# Reworking a minibinder against a GUN4-like domain, mutation by mutation

The surface in question is a groove with mixed walls. One side is a target helix with greasy and charged side chains, the other is a set of strands with an exposed aromatic patch, and a tryptophan-bearing tail closes one end. The target is a GUN4-like domain-containing protein from Mycobacterium, and the binder is a 91-residue helical minibinder. Nothing here has been tested at the bench: the structures and the effects on binding are all model predictions.

Target sequence: MNTVSAPAIVEFEVYLLMTMKLRISMSRKQAQLEAKLAEHELSVDDAERIHERIVEALGDEAAYFGNMKRLLGILDQDALSLEYSSVLWPGFDFKAVSGAGGLLESARYWHRTRNPSSVGSPIELPIWSMDVTEFIEKFGPMRRGRQWPLSDKFLPAYEEYEFPWGGESYGAGFSWGLFMFTAKSWPED

Starting binder: MKRSRRGDYEEQSITFLVNFVYQNAKEMLKEVKENPDFKEEYDYMKDKFKRLKALRRKLKEGNASKEVLEEFFEIAEEMFEVYLAVEEALK

Co-folded model of the target and the binder:
């Protein structure tokens, strides 16, 4: 298995976190973003610099998996997957899998240990607290909604799922497999 | 990974992220309106919200390109940057 240093993990995860920045700001979670960074002695400005450097280092979409291995210090050039235990989100593991031509086929967090029953409602679920599979198992069934490619500039690795709850229609959004928010479908203006 | 890419944005305008962003923007605008010391910020955000509302309607009606969605998020970001500055000033 690939061995990855904690500093490399932190910098890569700060990159992933900053790909969520728009959704975090728009969901009134700026304080949570700042607190997460502060746990690692980083400001938002520090995180922006890390994001810019990692974007440049990842290069073109076709080189993402290979450069991701390089950034994480994974020397096995033939490895078709990589994994690490999250530092920013304790209890989660990250896995990325190579597809054809070096493209990322998948890149998601998954919760190592299922949360057996601490939250009874999807409406009040904290950001980053659950993976997609865990969410569907607990609150499903659900209909798969829109999916964004891993290389999207605004919404990389963003996924939506639709579900009924309390007589209403809802959606849930996930970034890199981590829970972001729930919302009702198309409320009035 | 996906069933079809034939206009995920263009085929269906329903996206829960767009709705979530819109509702939060509406509430943020109301909060800033309540603080008369921030009239310039309110007027700026109000103007951005008018455009945001129009873009949301295009997205809801299924008359959406990727560019419409990108503009929606750009306008929302501009609005939220001002909101965050107001929030910080009130601490």

In the starting model, binder helix 1 lies in the groove. Its Phe16, Leu17 and Phe20 meet target Phe181 on the strands, while Val21 and Asn24 face Met26 on the target helix. Binder helix 3 covers Leu22, Met26 and Phe154 of the target, mainly through Phe73. The loop before helix 1, together with helix 2, leans on target Trp186. Each variant below is compared with the working design, meaning the best one so far.

## Asparagine 24 to alanine, with lysine 66 to leucine

This pair of mutations likely leaves complex formation unaffected, so the working design stays as it is. On helix 1, Asn24 uses its side chain to hydrogen-bond the backbone of target Met26 and also rests on Arg28; Ala24 only touches Met26. On helix 3, Lys66 gives up a salt bridge with target Asp152, and Leu66 finds no lasting contact. Both lost polar contacts may sit near water, where they would add little.

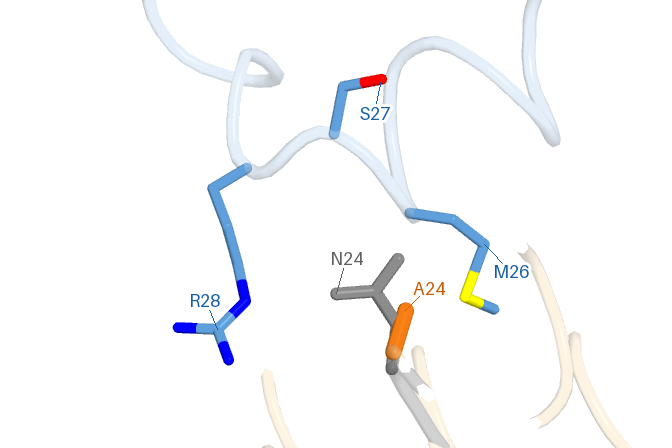
Close-up of asparagine 24 to alanine, with the old side chain in gray, the new one in orange and target residues Met26, Ser27 and Arg28 in blue. Dashes in these pictures mark polar contacts in a single prediction; the discussion ignores those that don't recur across predictions.

## Aspartate 8 to tryptophan, with lysine 66 to histidine

Within the binding region of the binder, this double mutation is predicted to have a neutral influence on binding to the target, and it is not kept. Asp8, in the N-terminal loop, has no steady partner, whereas Trp8 lies against target Arg146. His66 makes only marginal contact with Asp152, where Lys66 had a salt bridge. A gain at the edge may offset a loss there, though the pair can't show that.

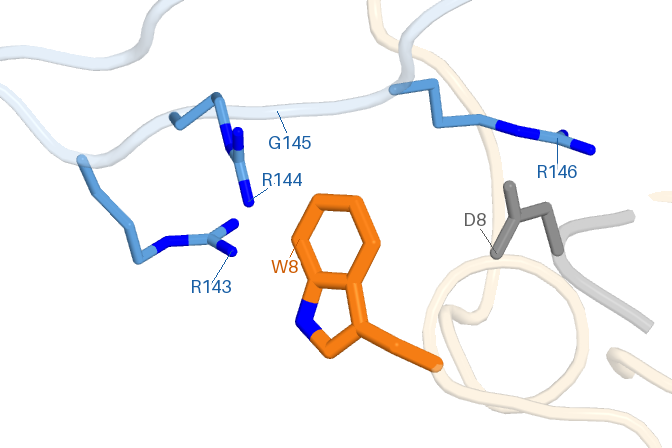
Close-up of aspartate 8 to tryptophan, with the old binder laid onto the new pose and target residues Arg143, Arg144, Gly145 and Arg146.

## Lysine 66 to alanine, with alanine 76 to aspartate

Next to the working design, this variant is predicted to bind the target much worse, and it is dropped. The model is not sure how the complex sits, so the new contacts can't be read. Beforehand, Ala76 on helix 3 nestles against target Met26. Placing a negative charge beside that greasy side chain is the likelier problem, since two other Lys66 replacements pass without harm, but alanine 66 is not tested separately.

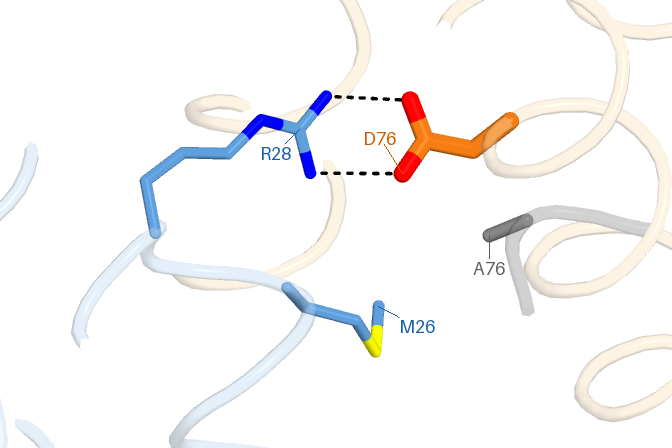
Close-up of alanine 76 to aspartate, with target residues Met26 and Arg28.

## Asparagine 24 to glutamine, with glutamate 70 to phenylalanine

Bearing both substitutions, the binder is predicted to bind the target with unchanged strength, and the working design stands. Gln24 trades the hydrogen bond to the Met26 backbone for one to target Arg28. Phe70, on helix 3, stays on Phe154 just as Glu70 does. Around them, Lys60 loses Trp186, Phe73 loses Met26 and Glu74 loses Phe154. The longer amide probably keeps a polar partner within reach, which fits the even result.

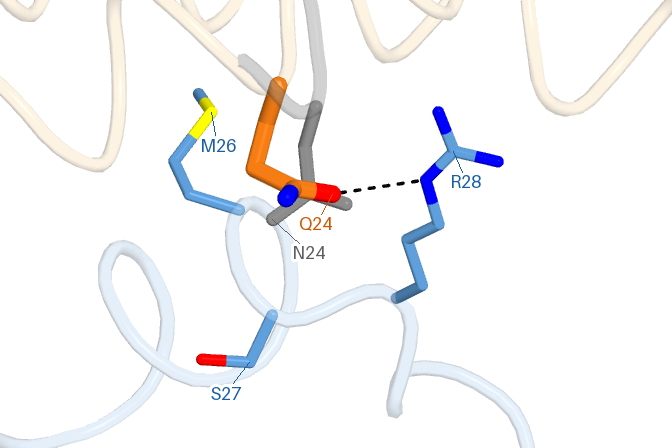
Close-up of asparagine 24 to glutamine, with target residues Met26, Ser27 and Arg28.

## Arginine 56 to leucine, with glutamate 74 to arginine

The model places this variant level with the working design, which is left unchanged. Arg56 on helix 2 lies on target Trp186 and forms a salt bridge with Asp189. Leu56 keeps the tryptophan and loses the charge pair. Arg74, on helix 3, only grazes Phe154, which Glu74 had packed against. Contact with the bulky tryptophan may matter more here than the salt bridge near the chain end.

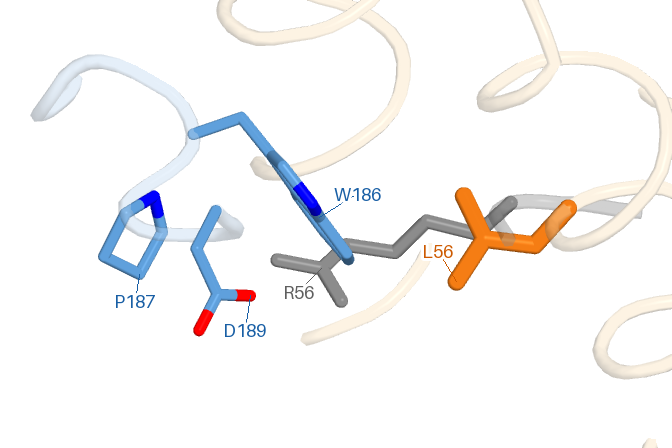
Close-up of arginine 56 to leucine, with target residues Trp186, Pro187 and Asp189.

## Isoleucine 14 to histidine, with phenylalanine 73 to glutamate

Together, these mutations likely disfavor complex formation, and neither is carried forward. In the loop before helix 1, Ile14 packs on target Trp186, while His14 makes only slight contact with it and Ser185. On helix 3, Phe73 spans target Leu22, Met26 and Leu155; Glu73 keeps Leu155 alone. A charged side chain suits that greasy pocket poorly, which is a reasonable suspicion, but the two changes are not separated.

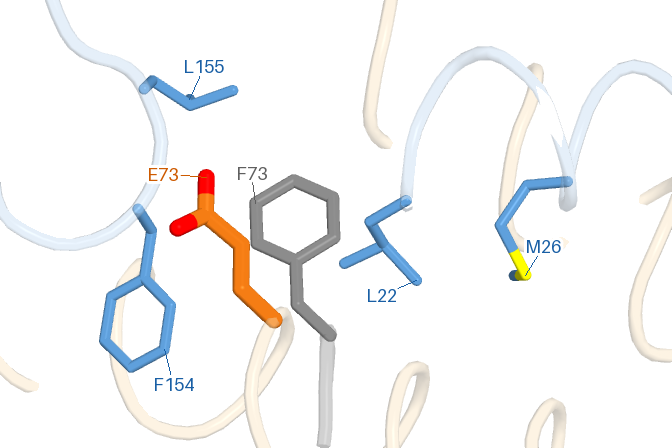
Close-up of phenylalanine 73 to glutamate, with target residues Leu22, Met26, Phe154 and Leu155.

## Tyrosine 9 to phenylalanine, with valine 18 to asparagine

Within the binding region of the binder, this pair is predicted to strongly disfavor binding to the target, so the working design remains. The contacts don't readily explain why. Residue 9, in the loop, has no steady target contact either way, and Asn18 on helix 1 actually gains Trp186. The whole pose shifts, however: Leu17 leaves target Phe181, Gln23 leaves Pro187 and Met28 leaves Arg28. Any cause could lie within the binder itself.

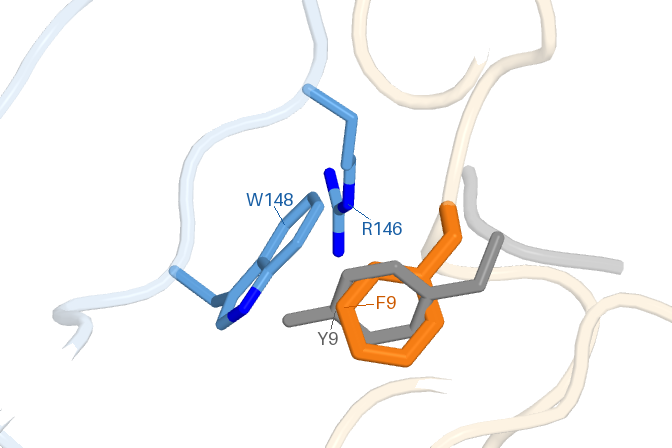
Close-up of tyrosine 9 to phenylalanine, with the old binder laid onto the new pose and target residues Arg146 and Trp148.

## Glutamine 23 to serine, with arginine 56 to tyrosine

Next to the working design, this variant is predicted to bind the target equally well, and nothing is carried over. On helix 1, Gln23 touches target Pro187 and hydrogen-bonds the backbone of Glu188 through its side chain; the shorter Ser23 does neither. Tyr56 loses both Trp186 and Asp189. That such losses cost nothing in the model suggests that this rim, near the end of the target chain, contributes little.

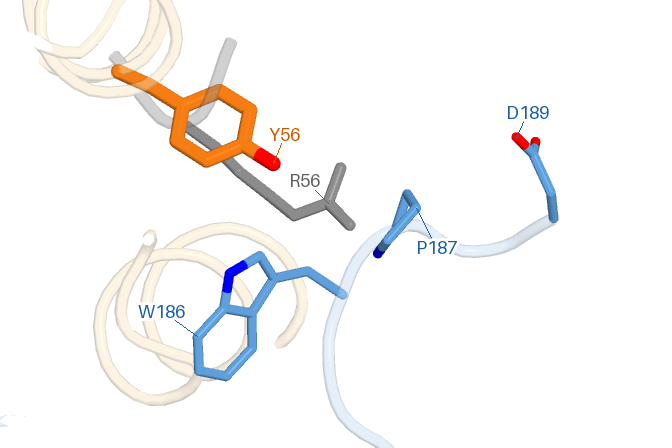
Close-up of arginine 56 to tyrosine, with target residues Trp186, Pro187 and Asp189.

## Glutamine 23 to tyrosine, with asparagine 24 to tyrosine

Bearing these two tyrosines, the binder is predicted to bind the target less strongly, and the working design is retained. Tyr23 hydrogen-bonds target Asp189, and Tyr24 packs on Met26 in place of Asn24's hydrogen bond to that residue's backbone. Meanwhile Met28 loses Arg28, Phe73 loses Met26 and Glu77 loses Leu22. Two bulky neighbors on helix 1 may crowd the target helix; which one matters more is open.

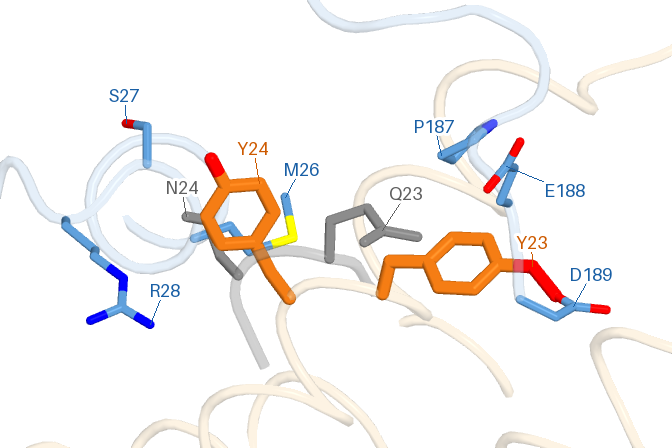
Close-up of glutamine 23 to tyrosine and asparagine 24 to tyrosine, with target residues Met26, Ser27, Arg28, Pro187, Glu188 and Asp189.

## Arginine 5 to glutamate, with aspartate 8 to phenylalanine

The prediction puts this variant level with the working design, which therefore does not change. Both positions are in the N-terminal loop, and neither has a steady target contact at the start. Glu5 gains none, and Phe8 only brushes target Arg143. The one listed loss is Phe73's contact with Met26. With so little touching the target, a flat result is unsurprising.

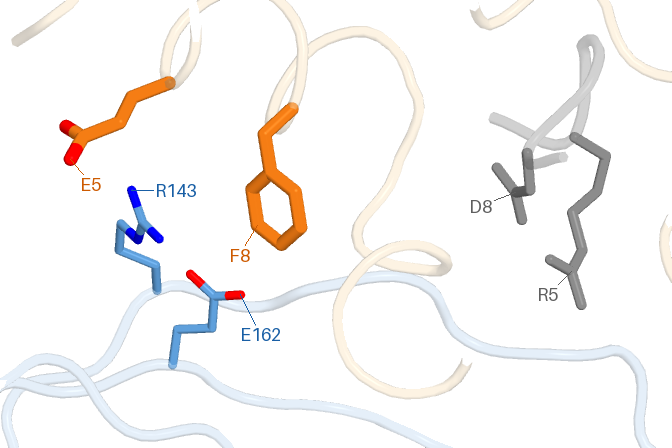
Close-up of arginine 5 to glutamate and aspartate 8 to phenylalanine, with the old binder laid onto the new pose and target residues Arg143 and Glu162.

## Tyrosine 22 to arginine, with glutamate 27 to aspartate

This helix 1 pair likely disfavors complex formation, and the working design stays put. Tyr22 barely reaches target Asp189, whereas Arg22 packs on Trp186 and Pro187. Glu27 has a faint contact with Arg28, which Asp27 loses. The pose shifts as well: Leu17 and Phe20 pick up Met26, but Phe16 lets go of Phe181 and Leu17 of Tyr158. The loosened grip on the strands may outweigh the new contacts.

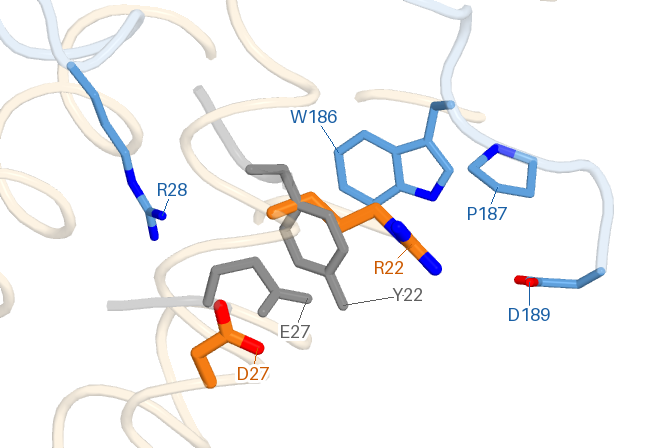
Close-up of tyrosine 22 to arginine and glutamate 27 to aspartate, with target residues Arg28, Trp186, Pro187 and Asp189.

## Phenylalanine 16 to leucine, with methionine 28 to glutamine

Within the binding region of the binder, this pair is predicted to strongly disfavor binding to the target, and it is discarded. At the start of helix 1, Leu16 keeps the backbone hydrogen bond to target Glu160 and still meets Gly171 and Phe181, but loses Glu162, Tyr170, Lys184 and Ser185. Gln28 only skims Arg28, which Met28 packs against. The smaller, non-aromatic side chain at 16 probably fills the strand surface less well, though Gln28 may share the blame.

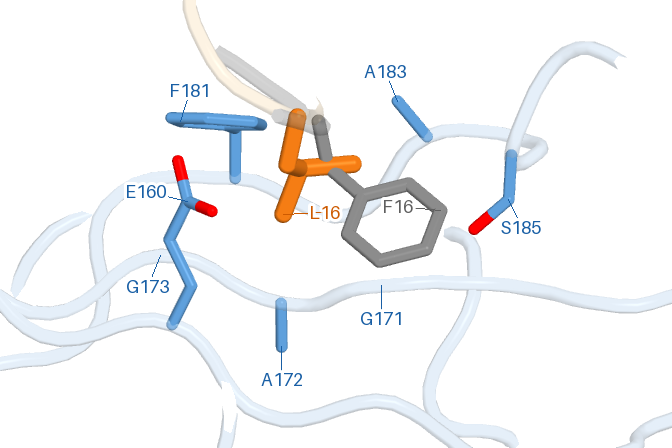
Close-up of phenylalanine 16 to leucine, with target residues Glu160, Gly171, Ala172, Gly173, Phe181, Ala183 and Ser185.

## Threonine 15 to asparagine, with arginine 56 to asparagine

Next to the working design, this variant is predicted to bind the target equally well, so neither mutation is adopted. Thr15, in the loop, gives up its hydrogen bond to target Glu160, and Asn15 instead lies on Ser185 and Trp186. Asn56 keeps Trp186 but not the salt bridge with Asp189. The pose shifts, Phe16 loses Phe181, and Lys91 forms a salt bridge with Glu34. New contacts appear to compensate for old ones.

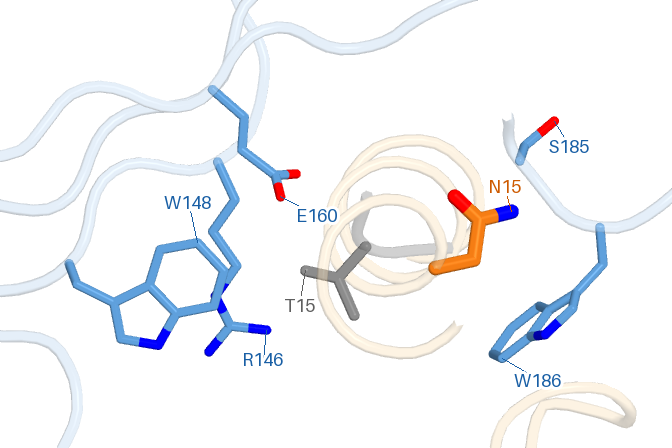
Close-up of threonine 15 to asparagine, with target residues Arg146, Trp148, Glu160, Ser185 and Trp186.

## Isoleucine 14 to proline, with glutamate 27 to aspartate

Bearing this pair, the binder is predicted to bind the target far more strongly, and both mutations enter the working design. Pro14 still packs on target Trp186 and adds a backbone hydrogen bond to it. Asp27 touches Arg28 as faintly as Glu27 did, and Gln23 loses Pro187. Rigid, nonpolar proline may hold the loop ready against the tryptophan, but the pair is not split, so proline's share is an inference.

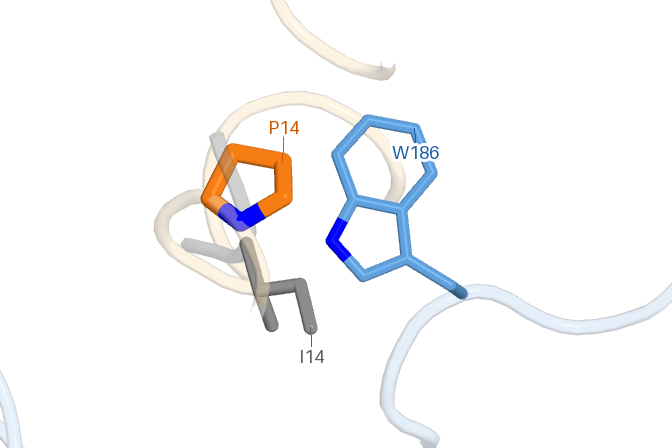
Close-up of isoleucine 14 to proline, with target residue Trp186.

## Valine 21 to phenylalanine, with glutamate 70 to glutamine

The model ranks this variant above the working design, now the one with Pro14 and Asp27, and both new mutations join it. On helix 1, Val21 touches only target Met26, while Phe21 covers Leu22 too. On helix 3, Gln70 keeps Phe154 and removes a negative charge that sat close to Asp152. More greasy surface and less repulsion are both plausible reasons, and the pair doesn't say which counts.

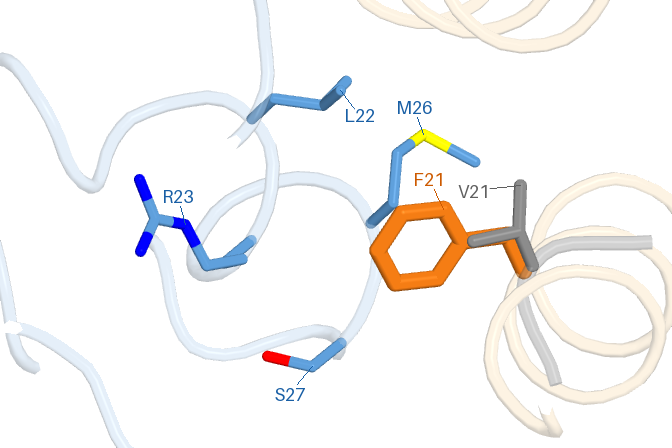
Close-up of valine 21 to phenylalanine, with target residues Leu22, Arg23, Met26 and Ser27.

## Leucine 17 to methionine, with leucine 84 to methionine

This pair likely disfavors complex formation, and the working design keeps both leucines. The direct contacts don't explain it: Met17 on helix 1 holds target Leu155, Tyr158 and Phe181 and adds Arg23, and Met84 on helix 3 packs on Gln30, which Leu84 barely meets. Elsewhere, Ser13 loses its backbone hydrogen bond to Arg146, and Phe21 swaps Leu22 for Phe181. Methionine's extra flexibility may carry a cost.

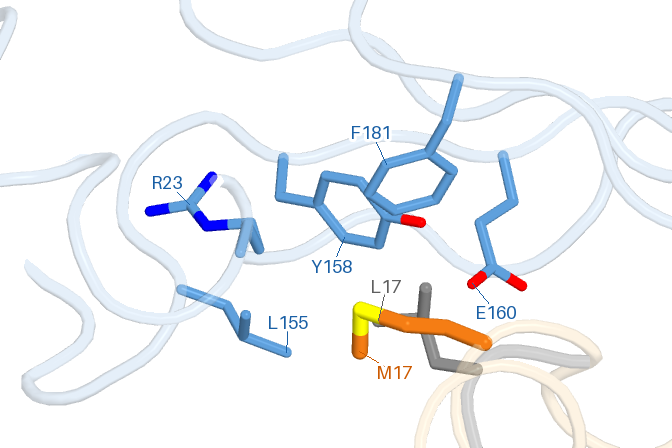
Close-up of leucine 17 to methionine, with target residues Arg23, Leu155, Tyr158, Glu160 and Phe181.

## The best design overall

The best-ranked design carries isoleucine 14 to proline, valine 21 to phenylalanine, glutamate 27 to aspartate and glutamate 70 to glutamine. It is predicted to bind far better than the starting binder.

Final binder: MKRSRRGDYEEQSPTFLVNFFYQNAKDMLKEVKENPDFKEEYDYMKDKFKRLKALRRKLKEGNASKEVLQEFFEIAEEMFEVYLAVEEALK

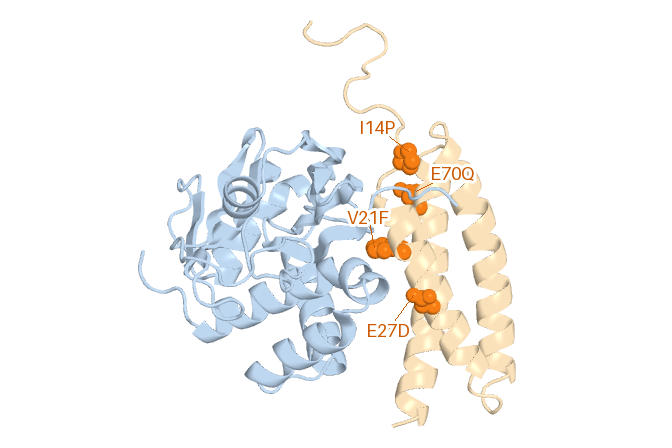
The whole final complex, with the target in pale blue, the binder in pale orange and the side chains that differ from the start as orange spheres.

## What this target wants from a binder

The predictions favor a greasy helix 1 in the groove. Position 16 seems to want phenylalanine against the strands around Phe181, and position 17 leucine, although each was changed alongside another residue. Position 21 appears to reward a large aromatic over Leu22 and Met26. In the loop, position 14 does best as proline against Trp186, while histidine there belongs to a weaker pair.

On helix 3, the predictions favor keeping Phe73 and the small Ala76 facing the target helix, and they advise against acidic side chains at either. Near Asp152, a neutral residue at 70 looks safe and possibly helpful, while the Lys66 salt bridge looks dispensable.

Positions 5, 8 and 56 tolerate every change tried, and 24 accepts alanine or glutamine, so they are better places to tune other properties than to seek affinity. Paired tyrosines at 23 and 24 are best avoided, as are asparagine at 18 and arginine at 22, with the caution that none of these was tried alone.